Side-chain substitutions in a minibinder against Paraburkholderia acylphosphatase

The binder covers a surface of Paraburkholderia acylphosphatase made of beta strands and the loops beside them, where nonpolar side chains lie among charged ones and a short run of prolines. It is a helical minibinder of 77 residues. All structures and effects described here are computed predictions, plausible but not checked by measurement.

Target sequence: MDADDEDEALETRLVQVRGQVQGIGYREACVRQARAVGVTGWVRNRMDGSVEVMLQGSPEQLANMCAWLNDGMSAALVDELEVTEVPPPFARFDYFERLPTL

Starting binder sequence: MEELIREIAKQIKNAKSEEQAYAIVIYFYYLVLKEFSPGERKKVFEDLIEEIEKNLDTEDPRVKTAIAYLKALVGIQ

This is the structural model for those sequences.
Amino acid sequence: MDADDEDEALETRLVQVRGQVQGIGYREACVRQARAVGVTGWVRNRMDGSVEVMLQGSPEQLANMCAWLNDGMSAALVDELEVTEVPPPFARFDYFERLPTL
Amino acid sequence: MEELIREIAKQIKNAKSEEQAYAIVIYFYYLVLKEFSPGERKKVFEDLIEEIEKNLDTEDPRVKTAIAYLKALVGIQ
Repeated sequence: MDADDEDEALETRLVQVRGQVQGIGYREACVRQARAVGVTGWVRNRMDGSVEVMLQGSPEQLANMCAWLNDGMSAALVDELEVTEVPPPFARFDYFERLPTL
Repeated sequence: MEELIREIAKQIKNAKSEEQAYAIVIYFYYLVLKEFSPGERKKVFEDLIEEIEKNLDTEDPRVKTAIAYLKALVGIQ
């Protein structure tokens, strides 16, 4: 591991996105944006109509990703974005993926 | 394995809210899916439930929430 990896303090956060966010390609857009920002984790629909996102990355990356989740997709009408920390220690996610509805 | 289970139980014990307890459980669920075979997953969740019931205050709403989600996830296995 070189010095680049030591410069990244990783955090893991669960984000619950509520509003008119399903059936509009939100998860697909979320995958593309997470990969562009360099955030790992996953995104899924919930049966209650919300979208749930697990994000892992630096504080700056997570701030950028959360800003996008809130208002980065014009088709989405986001009413509420709840952010909850997963406390360390936590395993490292290697990529960002879309998961089936639970 | 026992070390991971004890770490997760400790995180749940120290959770700041029911929301954080849920976040820890759903994080753990996907960790288990990646690290364990289908035949092993049920025991892993059952071992965590047992650790929680043995060592945490089961009258605490945060702990009750964690147990409820874990039991639901065992049923999905």

Each variant is made from, and compared with, the best design so far, called the template. Substitutions are always in the binder.

Binder Leu31, in helix 2, just grazes target Ala91. What is the binding verdict on Leu31Ala?

Prediction: Unfavorable, with weaker binding expected. Alanine makes no lasting contact with the target. Elsewhere, binder Ile76 meets target Leu102, while binder Gln11 stops resting against target Pro87. Leucine may help seat the helix despite touching so little, and it stays.

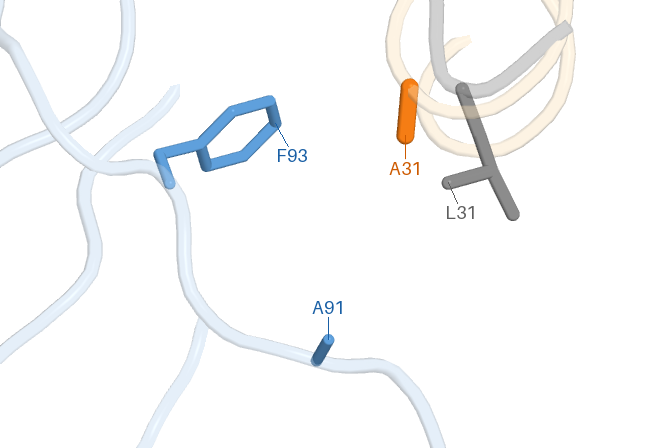
Leu31Ala, with the old side chain in gray, the new one in orange, and target Ala91 and Phe93 in blue. These views use one predicted model apiece and draw its polar contacts as dashes; a bond that most other predictions lack is treated as absent in the text.

Binder Ala23, in helix 2, sits against the target's strand residues Leu14 and Thr84. Does Ala23Lys leave the target bound more firmly than the template does?

Prediction: No, the modelled hold is far less firm. The variant cannot be placed reliably on the target, so its contacts are unknown. A long, charged side chain probably has no room where a methyl group fits. Alanine stays.

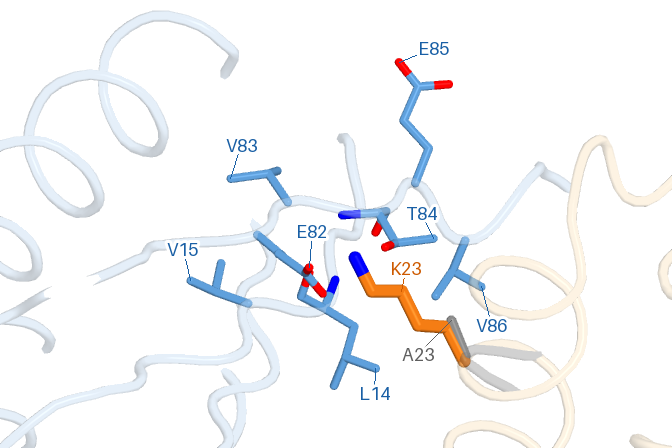
Ala23Lys laid onto the template's pose, near target Leu14, Glu82, Thr84 and Val86.

Binder Ile24, in helix 2, leans on target Pro87. Compared with the template, does the Ile24Tyr variant have improved binding?

Prediction: No, computed binding declines. Tyrosine reaches target Val86 as well as Pro87, but binder Gln11 loses its packing against Pro87 and its hydrogen bonds to the target backbone at Pro87 and Pro89. The larger ring seems to gain its contact by easing helix 1 away from the proline loop. Isoleucine is retained.

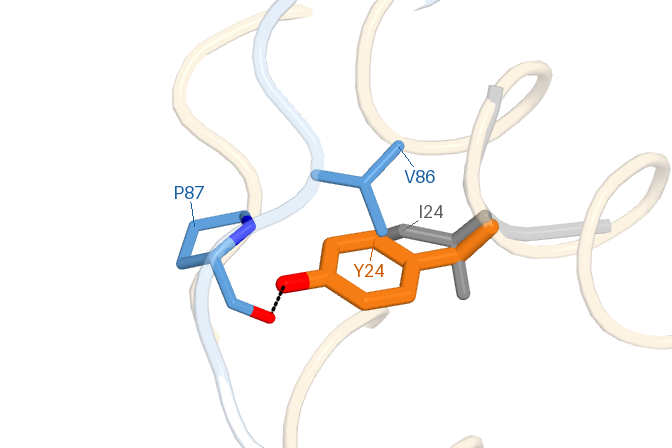
Ile24Tyr beside target Val86 and Pro87.

Binder Glu7, in helix 1, lies against target Pro89. Is binding impaired by Glu7Gln?

Prediction: Not at all; predicted binding is greatly enhanced. Glutamine lies against the same proline, while packing lapses between binder Gln11 and target Pro87, and between binder Ile26 and target Leu14. These contacts do not explain the gain. Possibly a neutral amide, which can donate a hydrogen bond, suits the loop's backbone carbonyls better than a negative charge does. This variant becomes the template.

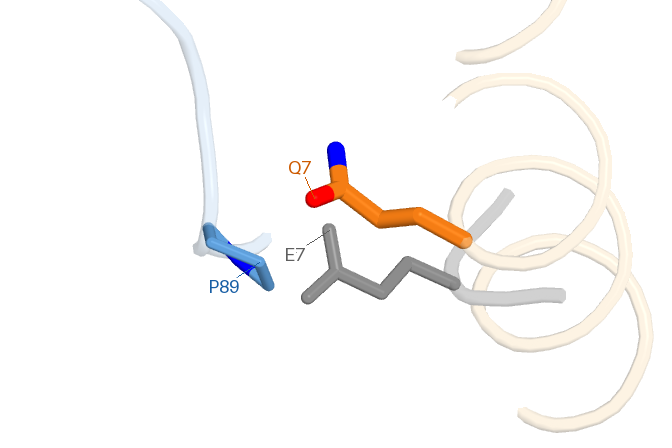
Glu7Gln beside target Pro89.

Binder Tyr27, in helix 2, nestles among target Val86, Phe90 and Phe93 and forms a hydrogen bond to the backbone of target Ala91. How does Tyr27Ile alter the way the binder recognises the target?

Prediction: Modelled recognition worsens sharply, and no dependable arrangement of the complex emerges. Isoleucine is shorter and lacks both ring and hydroxyl, so it probably cannot fill this site or anchor the loop. Tyrosine stays.

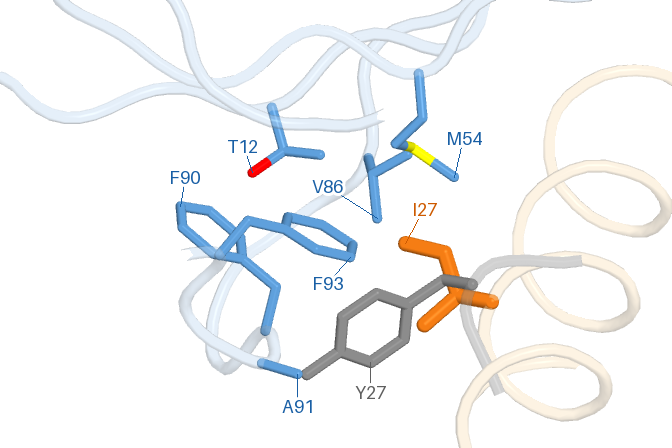
Tyr27Ile among target Met54, Val86, Phe90, Ala91 and Phe93.

In helix 2 of the template, Ile24 touches target Pro87 and Ile26 touches target Trp42, while Lys34 makes a hydrogen bond to target Tyr95 and a salt bridge with target Glu97. If Ile24Phe, Ile26Val and Lys34Ala were the only differences from the template, would binding remain the same?

Prediction: No, it is expected to fall steeply, and the binder's position becomes uncertain. Phenylalanine may crowd the proline loop, as tyrosine seems to, while valine offers less nonpolar surface and alanine cannot make lysine's polar links. The blame cannot be assigned to any one substitution, and none is kept.

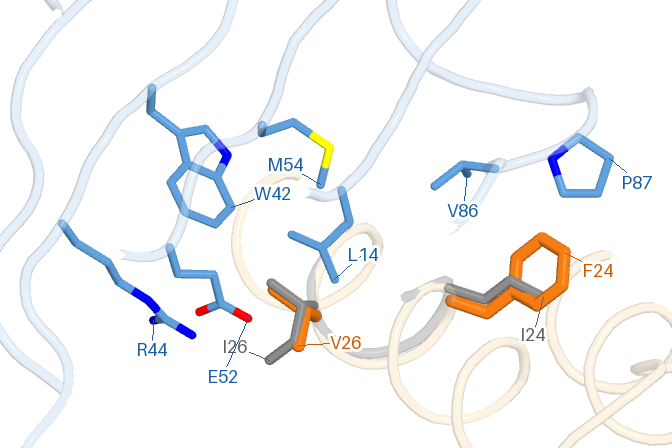
Ile26Val and Ile24Phe, with target Leu14, Trp42, Met54, Val86 and Pro87.

Binder Tyr30, in helix 2, contacts target Trp42, Phe93, Glu97 and Leu99, with a hydrogen bond to Glu97. Binder Ala23 faces target Leu14 and Thr84, and binder Lys34 engages target Tyr95 and Glu97. What is the verdict on Ala23Ile, Tyr30Gln and Lys34Arg together?

Prediction: Unfavorable, with far weaker binding expected and no trustworthy picture of the contacts. Isoleucine may be too bulky for its site, glutamine gives up an aromatic face, and arginine keeps the charge but changes its geometry. These effects cannot be separated, and the template stands.

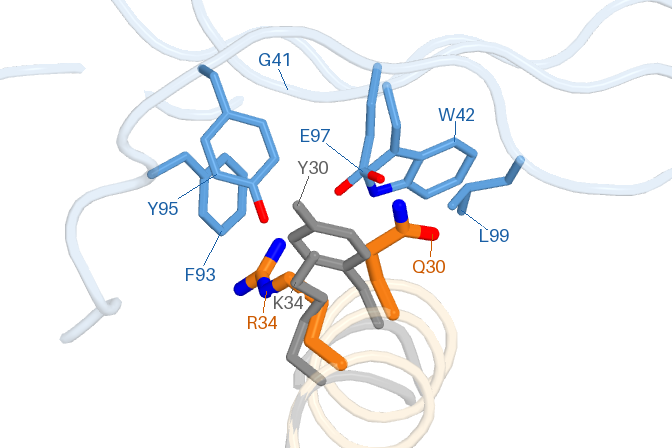
Tyr30Gln and Lys34Arg laid onto the template's pose, near target Trp42, Phe93, Tyr95, Glu97 and Leu99.

Binder Tyr27 holds the target loop through Val86, Phe90, Phe93 and the backbone of Ala91. Is the target bound more firmly with Tyr27Leu?

Prediction: No, the computed grip is much less firm. Leucine keeps target Phe90 and Phe93 and adds Trp42 and Met54, but loses Val86 and the hydrogen bond. Binder Ala23 also parts from target Thr84, and binder Tyr30 no longer rests against target Glu97. Together with the isoleucine result, this suggests that nonpolar bulk cannot replace tyrosine's ring and hydroxyl, although their separate roles are untested. Tyrosine remains.

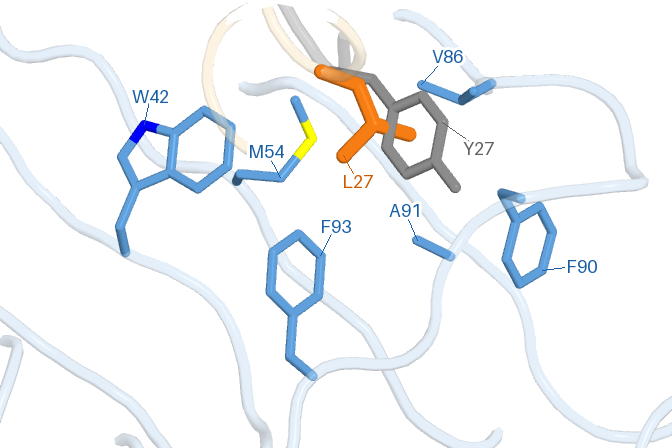
Tyr27Leu among target Trp42, Met54, Val86, Phe90, Ala91 and Phe93.

Binder Tyr29, in helix 2, rests on Leu102 at the end of the target chain. Does the Tyr29Glu variant improve on the template's binding?

Prediction: Yes, modelled binding improves. Glutamate trades that contact for a salt bridge with target Arg44. New hydrogen bonds join binder Gln7 to the backbone of target Pro89 and binder Tyr22 to target Arg46. Binder Ile26 regains target Leu14, though Tyr22 loses its packing against target Glu52. Pairing with the arginine probably helps settle the helix on the strands. Glu29 joins Gln7 in the template.

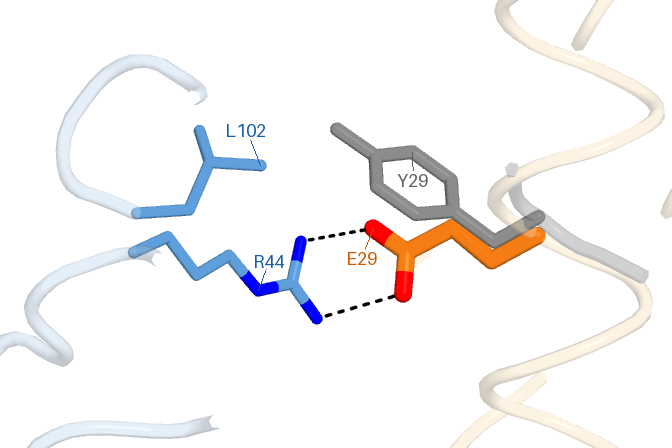
Tyr29Glu with target Arg44 and Leu102.

Binder Glu35, at the end of helix 2, has no persistent contact with the target. Is binding impaired by Glu35Gln?

Prediction: No, it is expected to be preserved. Glutamine also stays clear of the target, which likely explains why the exchange that matters at binder position 7 does little here. The template keeps Glu35.

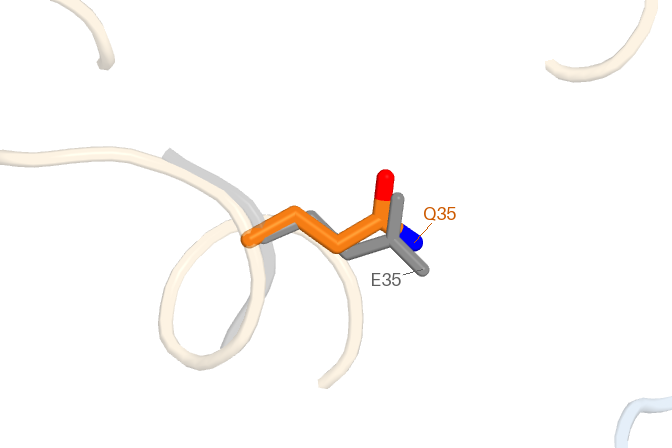
Glu35Gln, with no target residue near enough to be drawn.

Binder Lys16 sits in a loop and does not regularly meet the target. How does Lys16Arg alter recognition?

Prediction: Computed recognition is essentially unchanged. Arginine brushes target Glu85, but the opposite charges apparently meet too lightly to matter. The substitution is not carried forward.

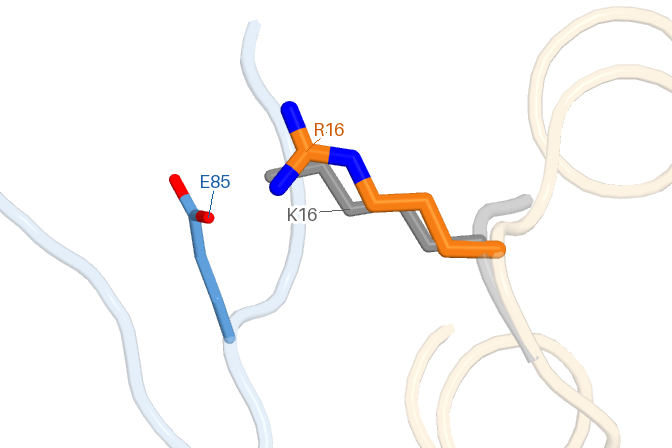
Lys16Arg near target Glu85.

Binder Glu29 forms a salt bridge with target Arg44. If Glu29Val were the only difference from the template, would binding remain the same?

Prediction: No, predicted binding decreases greatly. Valine loses the bridge and only skims target Leu102. Binder Tyr22 shifts a hydrogen bond from target Arg46 to Arg44 and settles against Glu52, and binder Tyr30 also bonds to Arg44. Meanwhile, binder Gln7 loses its hydrogen bond to target Pro89, and binder Ile26 loses target Met54. Neutral hydrogen bonds to the arginine seem a poor replacement for an opposite charge, which fits glutamate's advantage over tyrosine too. Glu29 stays.

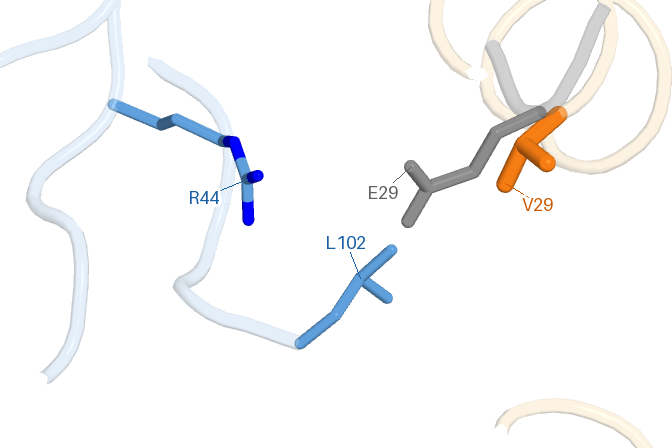
Glu29Val with target Arg44 and Leu102.

Binder Ile24 lies against target Pro87. What is the binding verdict on Ile24Val?

Prediction: Indifferent, with no real change expected. Valine keeps the proline contact, although binder Gln11 loses a hydrogen bond to the backbone of target Pro88. A compact, branched side chain appears sufficient here, whereas tyrosine appears too large. The template retains isoleucine.

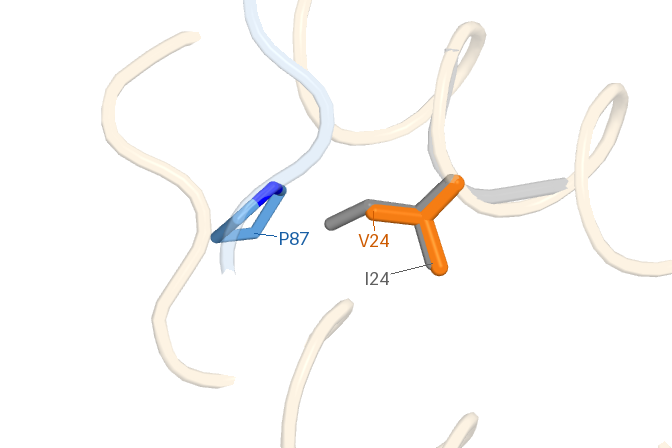
Ile24Val beside target Pro87.

Binder Ile26 covers Leu14, Trp42 and Met54 on the target's strands. Does Ile26Leu leave the target bound more firmly?

Prediction: No, the modelled hold is about as firm. Leucine keeps target Leu14 and Trp42 but loses Met54. Binder Tyr22 and Tyr30 gain packing against target Glu52 and Glu97 respectively, and binder Tyr69 moves its hydrogen bond from target Arg46 to Arg44. The patch seems to accept either isomer through small adjustments nearby. Ile26 stays.

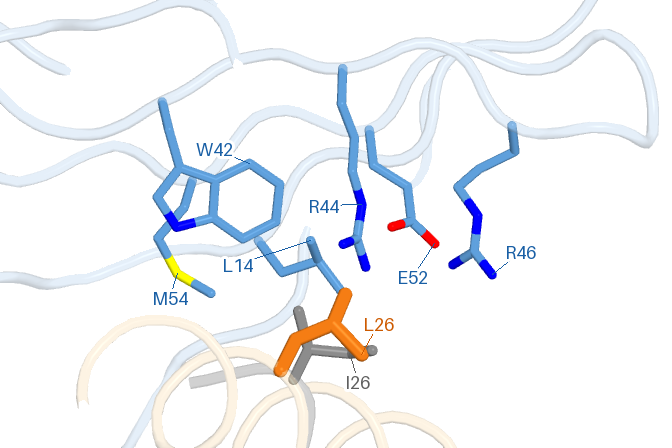
Ile26Leu with target Leu14, Trp42, Arg44, Arg46, Glu52 and Met54.

Binder Gln7 touches target Pro89 and bonds to its backbone. Binder Tyr22, in helix 2, lies on target Leu14 and forms hydrogen bonds to Arg46 and Glu52. Binder Tyr30 contacts target Trp42, Phe93 and Leu99 and bonds to Glu97. Compared with the template, do Gln7Ala, Tyr22Asn and Tyr30Val together improve binding?

Prediction: No, computed binding declines. The new alanine and asparagine make no stable target contacts, and valine keeps only target Trp42 and Leu99. Binder Gln11, Ile26 and Lys34 also lose their links to target Pro88, Met54 and Tyr95 respectively. The shorter side chains probably cannot reach far enough, but each one's share of the loss is unknown. None is adopted.

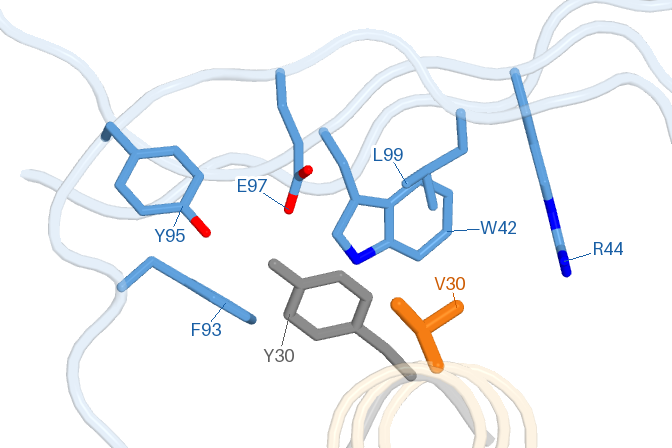
Tyr30Val with target Trp42, Phe93, Glu97 and Leu99.

Binder Phe36 and Ser37 lie in a loop and binder Ala72 in helix 4, all without sustained target contact. Is binding impaired by combining Phe36Val, Ser37Pro and Ala72Phe?

Prediction: Not at all; modelled binding is enhanced. Phe72 reaches target Leu102, while the new loop residues remain off the interface. Binder Ile76 also meets Leu102, binder Leu33 meets target Leu99, and binder Tyr69 adds a hydrogen bond to target Arg44. The ring may extend nonpolar cover over the target's tail, and proline may stiffen the binder loop, but no substitution can be credited alone. All three are kept.

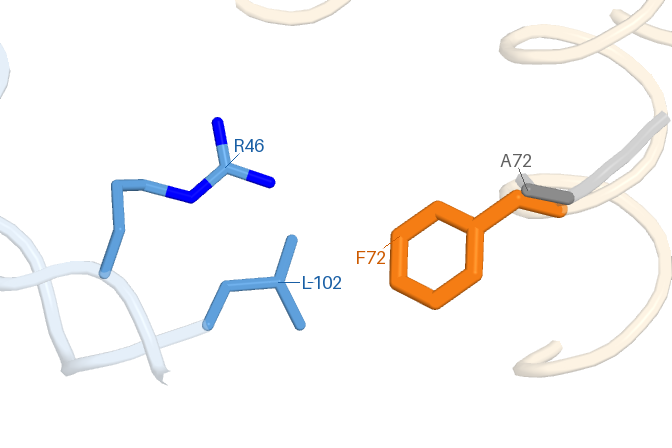
Ala72Phe with target Arg46 and Leu102.

The best design overall carries Glu7Gln, Tyr29Glu, Phe36Val, Ser37Pro and Ala72Phe. It is predicted to bind far better than the starting design, and its interface is modelled with confidence.

Final binder sequence: MEELIRQIAKQIKNAKSEEQAYAIVIYFEYLVLKEVPPGERKKVFEDLIEEIEKNLDTEDPRVKTAIAYLKFLVGIQ

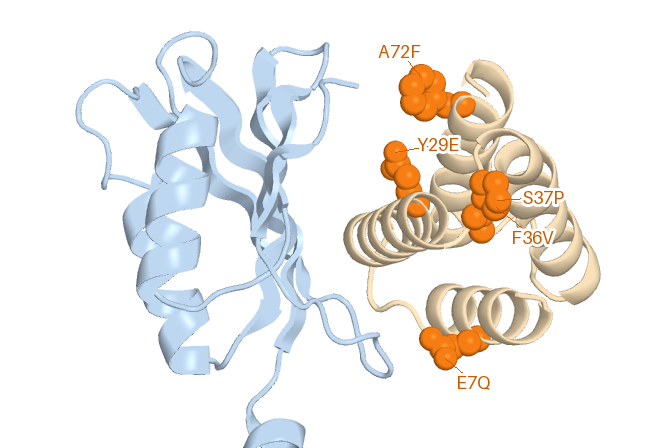
The whole final complex, with the target in pale blue, the binder in pale orange, and side chains that differ from the start as orange spheres.

For this target, the predictions favor an interface carried by binder helix 2. They call for tyrosine at position 27 against the target loop around Phe90 and Phe93, and glutamate at 29 opposite target Arg44. Position 23 suits a small side chain, 24 suits isoleucine or valine, and 26 suits isoleucine or leucine. Binder Tyr22, Tyr30 and Lys34 supply polar links that look worth keeping, although they are changed only in combinations.

At the edges, the predictions favor glutamine over glutamate at binder position 7, where it joins binder Gln11 in bonding to the backbone of the target's proline loop. Nonpolar cover for target Leu102 from binder Phe72 and Ile76 is favored more tentatively. The choices to avoid are lysine at binder position 23, a large ring at 24, an aliphatic replacement at 27, loss of the negative charge at 29, and trimming Leu31 to alanine.